Researcher: The target is UPF0102 protein BN3660_03481 from Eubacteriales: MKNRKEQGRAGETAAASFLKKQGVRILLHNYQCRWGEIDLIGQEENTLLIVEVKTRTSSRQGYPCEAVDVRKQRKICRVYDHFRMERRLDDCQPVRFDVVEVVETVGGYYCRWIKNAFEYQGM

The starting antibody Fv, numbered sequentially along each chain, is: VH: EVQLVQSGAEVKKPGESLKISCKGSGYTFTKHWIGWVRQMPGKGLEWMGDIYPKYGSPTYSEKFKVQVTISADKSISTAYLQWSSLKASDTAMYYCARASSRLFPSESDRTEYWGQGTLVTVSS VL: DIVMTQTPLSLSVTPGQPASISCRSSQSLVFSDGINLLHWYLQKPGQSPQLLIYKASNRASGVPDRFSGSGSGTDFTLKISRVEAEDVGVYYCSQFFTPTTTFGQGTKVEIK

Structure prediction before any mutation:
């Protein structure tokens, strides 16, 4: 029996594996700072990917995934700003904010990759 | 062409204040990190801190964070290194540099730009 | 802070012979699989430092192919396959894995 924390980790692991198969290089899992966290940071060619993983419970299987709400979008962007400053990235680094939906089914994990799910909303 | 031009050599006495400058040209000043490096006579390189001019909040080496102030004036594309009270031990060459901050190998990662250095001599 | 240790601190080389400089960090500099956040610099006499190798193994613009970098994690090596007179100076390794960048002590390379 998986608790909520174990289910979340399984979803993030499934998302990372899915993205690797698509040619994405995973750089970091679970980047955290005092403003929040980013689930996955990856690289597709020269573009830095900031990935939110949305895991659905079995009771919501088959329903469309809800969009990342505006408050969460702002939080993710603020964490990205911290990452950018910490890693000395400049404004010339291409970046994209993506979502990977993960649904646990009887046959395994189903992933849907939503590229450019929201725009950068930082300073 | 990208250039970093530093202010001229300084001869100072202990206790005096000093502000040296690094003017960037040939690129968008606010979009690149500027760092400061000290080299004491006959010694190696020491990173002092850096600043991203767009945001104006510097990062310091622990060694230097109470000894110097790093700032930038975006309107004249200039970064500064400043002491409120110089010591003889501040005698050194000071370099500014625009370092690449990208995480991935790319054409833009292949180049860094350094100023010519500012010699600061502090003696009684 | 991450301590960067270079060996040797001084190296005297016959022209045309190879040279090798070691850099060891007090902790791993691996950011992700295959990315090591370490640079090599050369400071020629009377000049500003210049970037030589970035991210452990990538030659900077204009750097001759006789220079190569290798290593991963905590142990890194700079090699010069055939030392020339213009290679004289002090070589530094530097890490930027943490926000507080640090340099090695430097390795002075001279011609015999």
């Amino acid at each position: 029996m998986k608790n909520r924390k174990e289910q979340g980790r399984a979803g993030e692991t499934a998302a990372a594996s899915f993205l690797k198969k698509q040619g994405v290089r995973i750089l970091l899992h679970n980047y955290q700072c005092r403003w929040g966290e980013i689930d996955l940071i990856g690289q597709e060619e020269n573009t830095l990917l900031i990935v939110e993983v949305k895991t659905r419970t079995s009771s919501r299987q088959g329903y469309p995934c809800e969009a990342v709400d505006v408050r969460k979008q702002r939080k993710i962007c603020r964490v990205y700003d911290h990452f950018r400053m910490e890693r000395r990235l400049d404004d010339c680094q291409p970046v994209r904010f993506d979502v990977v939906e993960v649904v646990e089914t009887v046959g395994g994990y189903y992933c849907r990759w939503i590229k450019n799910a929201f725009e950068y909303q930082g300073m | 062409e990208v250039q970093l031009v530093q202010s001229g050599a300084e001869v100072k006495k202990p206790g005096e204040s000093l502000k040296i400058s690094c003017k960037g040209s040939g690129y968008t000043f606010t979009k690149h990190w500027i760092g400061w490096v000290r080299q004491m006579p006959g010694k190696g390189l020491e990173w002092m801190g850096d600043i991203y001019p767009k945001y104006g909040s510097p990062t310091y080496s622990e060694k230097f964070k109470v000894q110097v102030t790093i700032s930038a004036d975006k309107s004249i594309s200039t970064a500064y290194l400043q002491w409120s009270s110089l010591k003889a031990s501040d005698t050194a060459m000071y370099y500014c540099a625009r370092a690449s901050s990208r995480l991935f190998p790319s054409e833009s990662d292949r180049t860094e730009y350094w100023g010519q250095g500012t010699l600061v001599t502090v003696s009684s | 802070d991450i301590v960067m240790t270079q060996t040797p601190l001084s190296l005297s080389v016959t022209p045309g012979q190879p040279a090798s400089i070691s850099c060891r960090s007090s902790q791993s500099l691996v950011f992700s699989d295959g990315i090591n956040l370490l640079h090599w610099y050369l400071q020629k006499p009377g000049q500003s430092p210049q970037l030589l190798i970035y991210k452990a193994s990538n030659r900077a613009s204009g750097v001759p192919d006789r220079f190569s970098g290798s290593g991963s994690g905590t142990d890194f090596t700079l090699k010069i396959s055939r030392v020339e007179a213009e290679d004289v100076g002090v070589y530094y390794c530097s890490q930027f894995f943490t926000p507080t960048t640090t340099f090695g002590q430097g390795t002075k390379v001279e011609i015999k």

Modeller: Nothing here comes from an assay; all structures and effects on binding are a model's predictions.

Researcher: What does heavy Y52K/light P99Q do?

Modeller: It ranks far lower than the start. Heavy Tyr52 rests against target Met85 and Asp90 and hydrogen-bonds to Asp91, while the backbone of light Pro99 bonds to target Arg88. The mutant cannot be placed reliably, so its contacts are unknown, but losing a broad ring and a rigid proline may unsettle this patch.

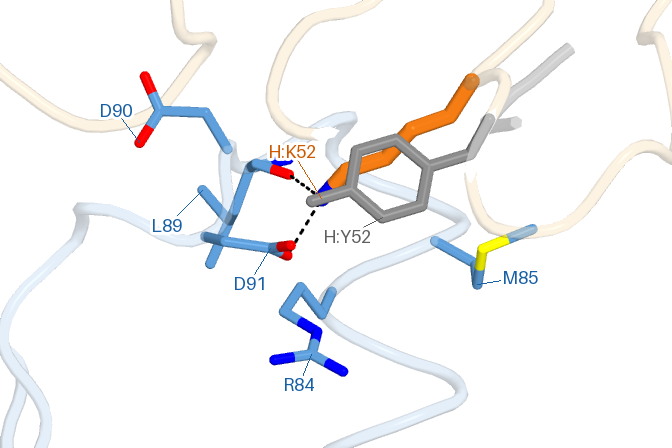
Heavy Y52K beside target Met85, Asp90 and Asp91, with the old side chain gray, the new one orange and target residues blue. Each close-up shows one of several predicted models, with close polar atoms joined by dashes; the text goes by what most predictions agree on, which may be fewer bonds.

Researcher: What about heavy Y55K/F104L with light F31L/P99K?

Modeller: The predicted effect is strongly negative. Heavy Tyr55 hydrogen-bonds to target Arg84 and covers Met85 and Met123. Heavy Phe104 meets target Leu27, Gln43 and Leu48, and light Phe31 meets target Leu27, Leu28, Phe83 and Arg87. No trustworthy complex emerges; lysine and leucine plausibly cover these largely nonpolar surfaces less well than rings do.

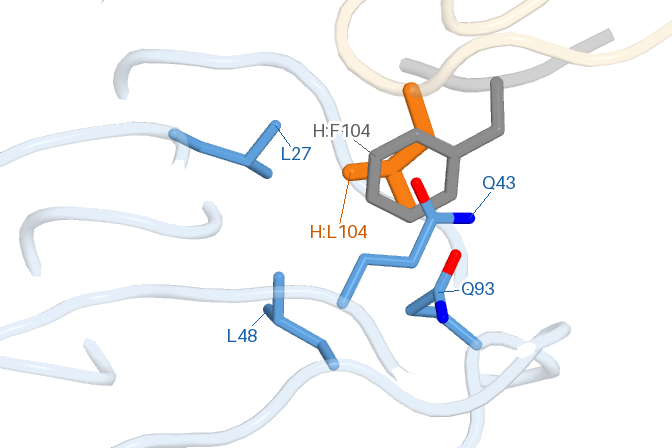
Heavy F104L with target Leu27, Gln43, Leu48 and Gln93.

Researcher: And heavy D50Q/R102T with light F31M/P99W?

Modeller: That is a much poorer predicted binder, with an uncertain pose. Heavy Asp50 forms a salt bridge with target Arg88, and heavy Arg102 another with target Asp90. Neutral replacements cannot keep those charge pairs, though the light mutations may matter as much.

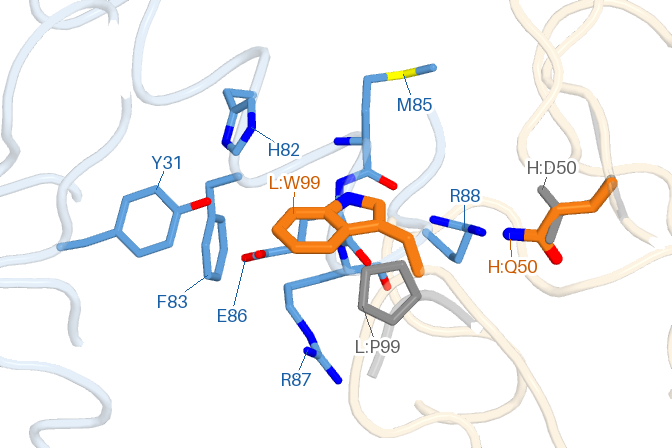
Light P99W and heavy D50Q laid onto the earlier design's pose, with target residues including Glu86, Arg87 and Arg88.

Researcher: How does heavy T59D/light F31M fare?

Modeller: It ranks far lower. Heavy Thr59 lies against target Arg88, so aspartate might seem complementary, but there is no dependable structure to show a salt bridge. Crowding the charge of heavy Asp50, or trading the flat ring of light Phe31 for flexible methionine, could be responsible.

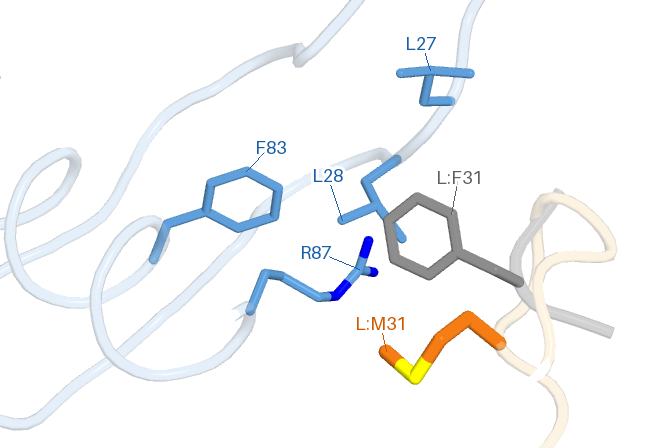
Light F31M with target Leu27, Leu28, Phe83 and Arg87.

Researcher: What happens with heavy Y55A/light S32N?

Modeller: The pair is predicted to be strongly deleterious. Alanine lacks the ring and hydroxyl that heavy Tyr55 offers target Arg84, Met85 and Met123. Asparagine puts a larger polar group where light Ser32 touches target Leu27. Either could hurt, and the new arrangement is unresolved.

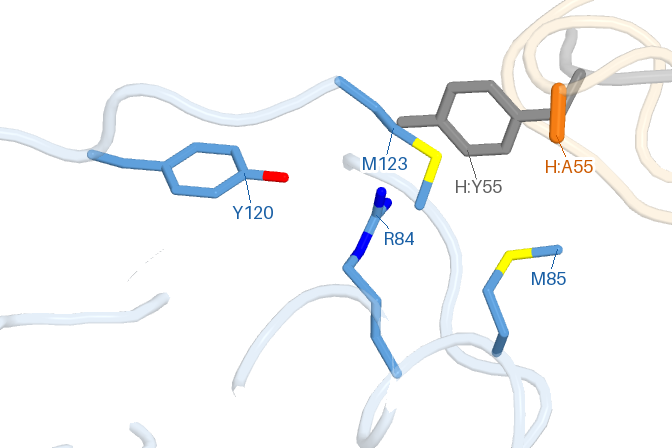
Heavy Y55A with target Arg84, Met85, Tyr120 and Met123.

Researcher: And heavy R102K/F104V?

Modeller: The modelled interface deteriorates sharply, leaving no reliable pose. Besides pairing with target Asp90, heavy Arg102 bonds to the backbone of target Cys92 and touches Gln93. Lysine keeps the charge but has fewer hydrogen-bonding options, while valine may be too short to replace heavy Phe104 against the target's leucines.

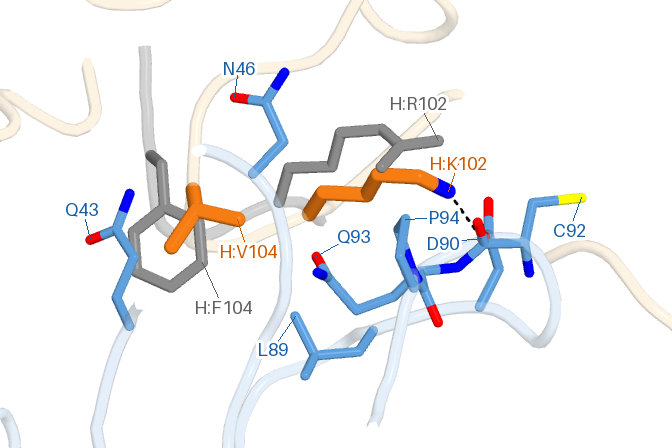
Heavy R102K/F104V with target residues including Gln43, Asp90, Cys92 and Gln93.

Researcher: What does light F31S/G34R give?

Modeller: A much poorer predicted binder, so the start remains the working design. Serine gives up the packing of light Phe31, and arginine adds positive charge where light Gly34 grazes target Arg25. Repulsion is plausible, but the mutant's placement is too uncertain to tell.

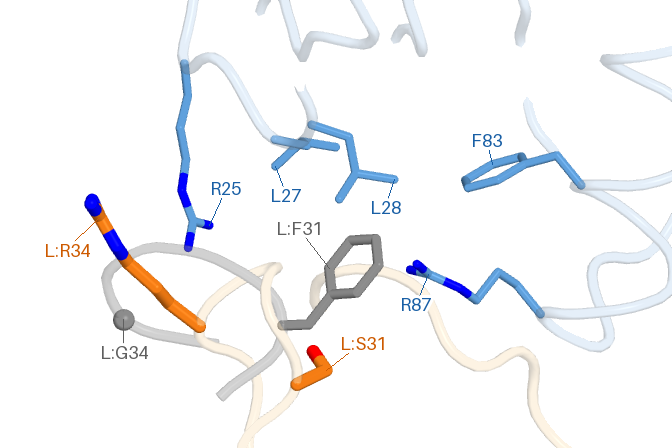
Light F31S/G34R with target Arg25, Leu27, Leu28, Phe83 and Arg87.

Researcher: How about heavy P105V/light F96L?

Modeller: It ranks higher and becomes the working design. Heavy Pro105 has no steady contact, whereas valine brushes target Gln43. Light Phe96 bonds through its backbone to target Arg87, which leucine only grazes. Meanwhile heavy Arg102 loses its bonds to target Asp90 and Cys92 and settles against Arg87 and Arg88, despite the like charge. These contacts do not readily explain the gain; removing proline may let heavy CDR3 rearrange.

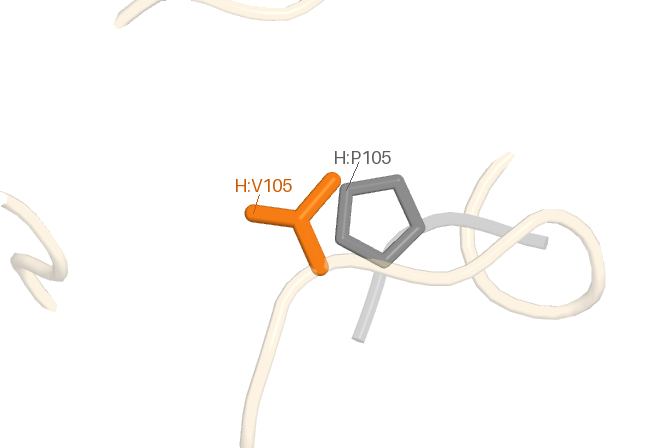
Heavy P105V, with no target residue near enough to draw.

Researcher: From there, what does light S32I/P99D do?

Modeller: The predicted effect is strongly negative. Light Ile32 touches target Leu27 just as serine does. Light Pro99 only skims target Glu86 and Arg88, while aspartate's backbone bonds to that arginine. The contacts leave the drop unexplained, though proline may help shape light CDR3.

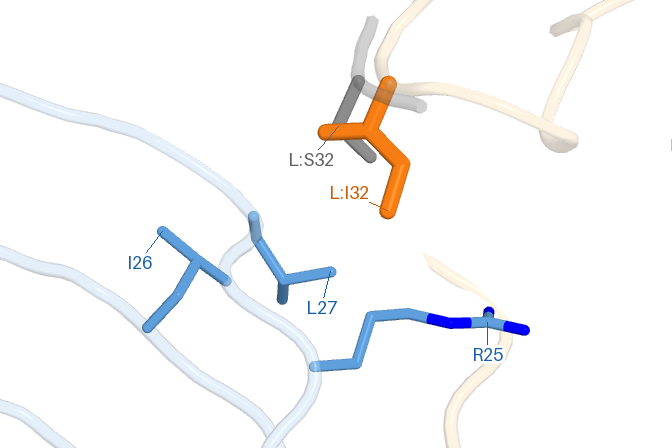
Light S32I with target Arg25, Ile26 and Leu27.

Researcher: And light F31D/F97W?

Modeller: It ranks far lower, without a credible docking. Aspartate brings charge where light Phe31 covers target Leu28, Phe83 and Arg87, probably a poor trade on a partly greasy surface. Light Phe97 bonds to target Arg87 through its backbone, which a bulkier tryptophan might displace.

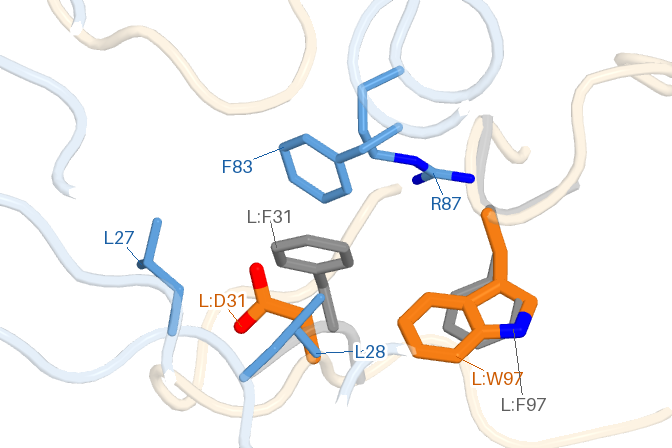
Light F31D/F97W laid onto the earlier design's pose, with target Leu27, Leu28, Phe83 and Arg87.

Researcher: What about heavy F104D/light S32D?

Modeller: The modelled interface deteriorates severely. Both original residues lean on target Leu27, and heavy Phe104 also reaches target Gln43. The new contacts cannot be assigned, but stripping water from carboxylates beside a leucine would be costly.

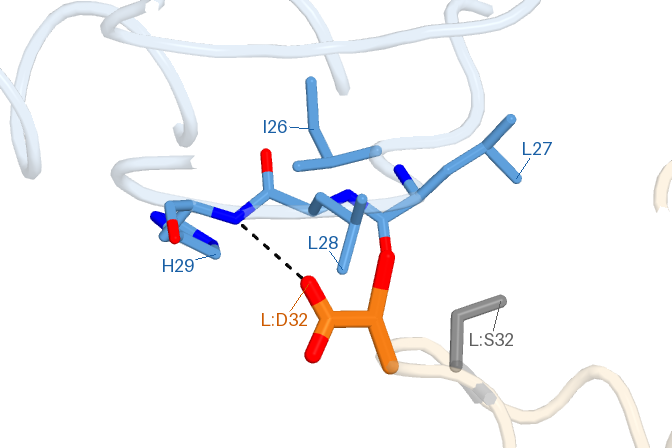
Light S32D with target Ile26, Leu27, Leu28 and His29.

Researcher: How does heavy K31M/F104Q with light S32L/G34E compare?

Modeller: It is predicted to be highly deleterious, and its pose is unsettled. Heavy Lys31 lies against target Asp91, so methionine removes a complementary charge, and glutamine replaces the heavy Phe104 ring at target Leu27. Light Leu32 could suit that leucine, and light Glu34 could suit target Arg25, but any benefit is masked.

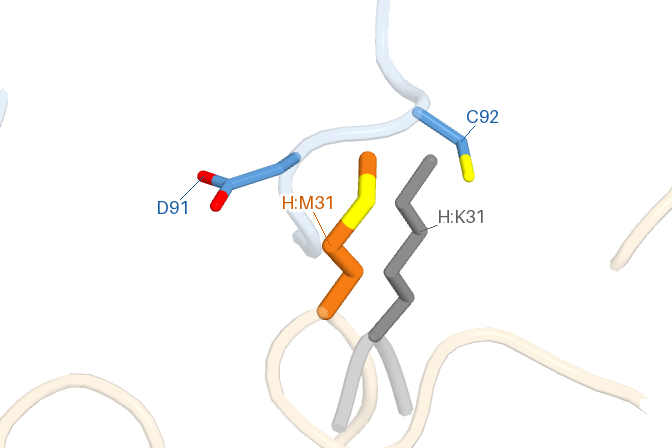
Heavy K31M with target Asp91 and Cys92.

Researcher: And heavy K54R/A99L with light D33E/G34D?

Modeller: The modelled interface improves, and this becomes the working design. Heavy Arg54 keeps lysine's salt bridge to target Asp91 and adds a hydrogen bond to the backbone of target Met123. Light Asp34 forms a salt bridge with target Arg25, although light position 33 loses its backbone bond there. Heavy position 99 has no steady contact before or after. The new polar links may explain the gain, but neither is isolated.

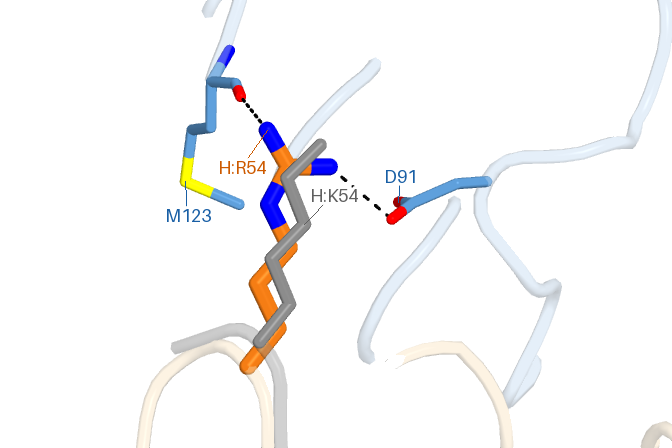
Heavy K54R with target Asp91 and Met123.

Researcher: What does heavy H32D with light F31Y/S32G/D34G do?

Modeller: It is predicted to be roughly neutral and is not kept. Light Tyr31 still covers target Leu28 and Arg87, though not Phe83. The glycines loosen contact with target Leu27 and drop the Arg25 bridge, and heavy Asp32 sits against the like-charged target Asp90. New backbone bonds, from heavy Lys31 to target Asp91 and heavy Arg102 to target Arg87, may compensate.

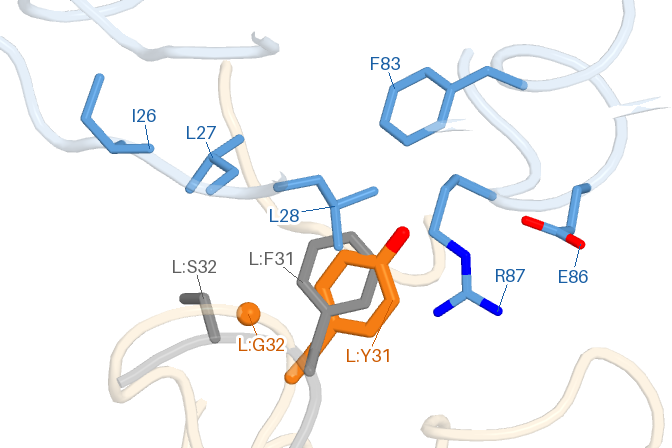
Light F31Y/S32G with target residues including Leu27, Leu28, Phe83 and Arg87.

Researcher: What about heavy Y55T/L103F with light D34G/L37D?

Modeller: It ranks lower. Heavy Thr55 only brushes target Met85, losing tyrosine's contacts with Arg84 and Met123. Heavy Leu103 nestles against target Phe83 and Arg87, whereas phenylalanine finds no steady partner. The bridge to target Arg25 also goes. Light Asp37 gains one to target Arg87 and heavy Phe104 gains packing, apparently without making up the difference.

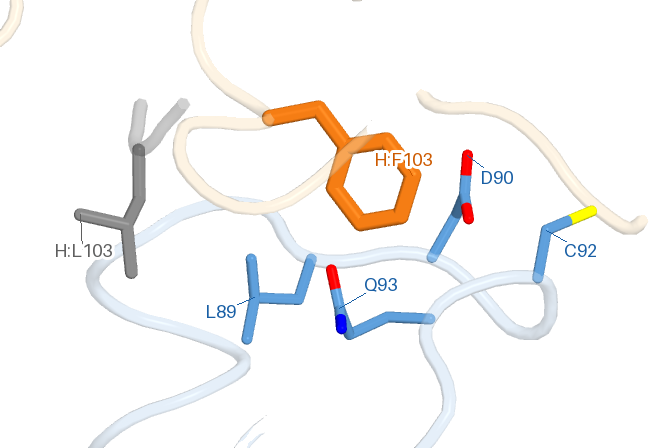
Heavy L103F, with the old binder laid onto the new pose, beside target Leu89, Asp90, Cys92 and Gln93.

Researcher: And heavy P53V/light T101D?

Modeller: The predicted effect is positive, and both mutations are kept. Light Thr101 has no steady contact, but aspartate forms a salt bridge with target Arg88. Heavy position 53 stays off the target, yet its neighbours shift: heavy Tyr52 gains packing on target Arg84, while heavy Tyr55 releases target Arg84 and Met85. The charge pair is a likely contributor, though loop reshaping may also count.

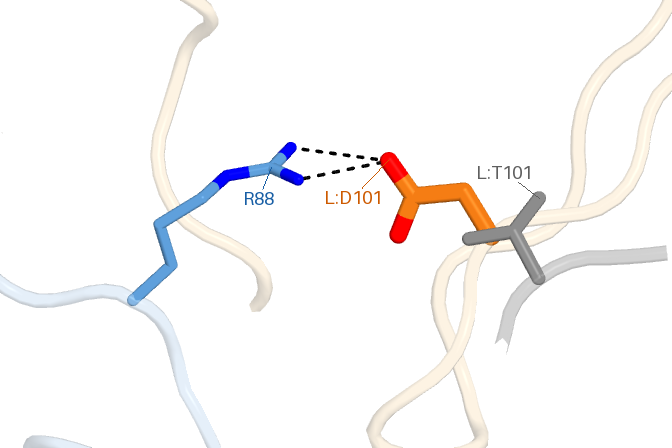
Light T101D with target Arg88.

Researcher: Which design is best overall?

Modeller: The one carrying heavy P53V/K54R/A99L/P105V and light D33E/G34D/F96L/T101D, a far better predicted binder than the start, with a confidently modelled interface: VH: EVQLVQSGAEVKKPGESLKISCKGSGYTFTKHWIGWVRQMPGKGLEWMGDIYVRYGSPTYSEKFKVQVTISADKSISTAYLQWSSLKASDTAMYYCARLSSRLFVSESDRTEYWGQGTLVTVSS VL: DIVMTQTPLSLSVTPGQPASISCRSSQSLVFSEDINLLHWYLQKPGQSPQLLIYKASNRASGVPDRFSGSGSGTDFTLKISRVEAEDVGVYYCSQLFTPTDTFGQGTKVEIK

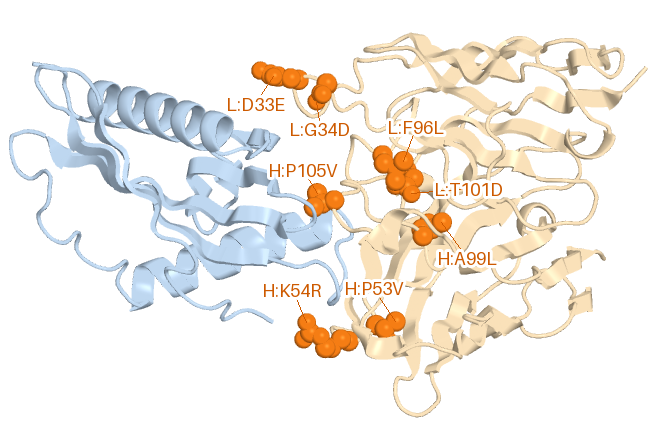
The whole final complex, with the target pale blue, the binder pale orange and side chains that differ from the start as orange spheres.

Researcher: What does this target want from a binder?

Modeller: The predictions favor acids facing its basic residues: heavy Asp50 and light Asp101 at target Arg88, light Asp34 at target Arg25 and, in the final model, light Glu33 at target Lys20. A salt bridge is no guarantee, since one design gains a bridge and loses another yet ranks lower, and a second loses one without falling.

Along target residues 84 to 91, they favor aromatic heavy Trp33 and Tyr52 for packing and hydrogen bonds, basic heavy Arg54 opposite target Asp91, and backbone bonds from both CDR3 loops to target Arg87. The target's Leu27, Leu28, Leu48 and Phe83 patch suits nonpolar cover from heavy Leu103 and an aromatic ring at light 31.

They disfavor acids against that patch, nonaromatic residues at light 31, and replacing heavy Tyr52, Tyr55, Phe104 or light Pro99. Every design combines mutations, so these preferences for single positions remain inferences.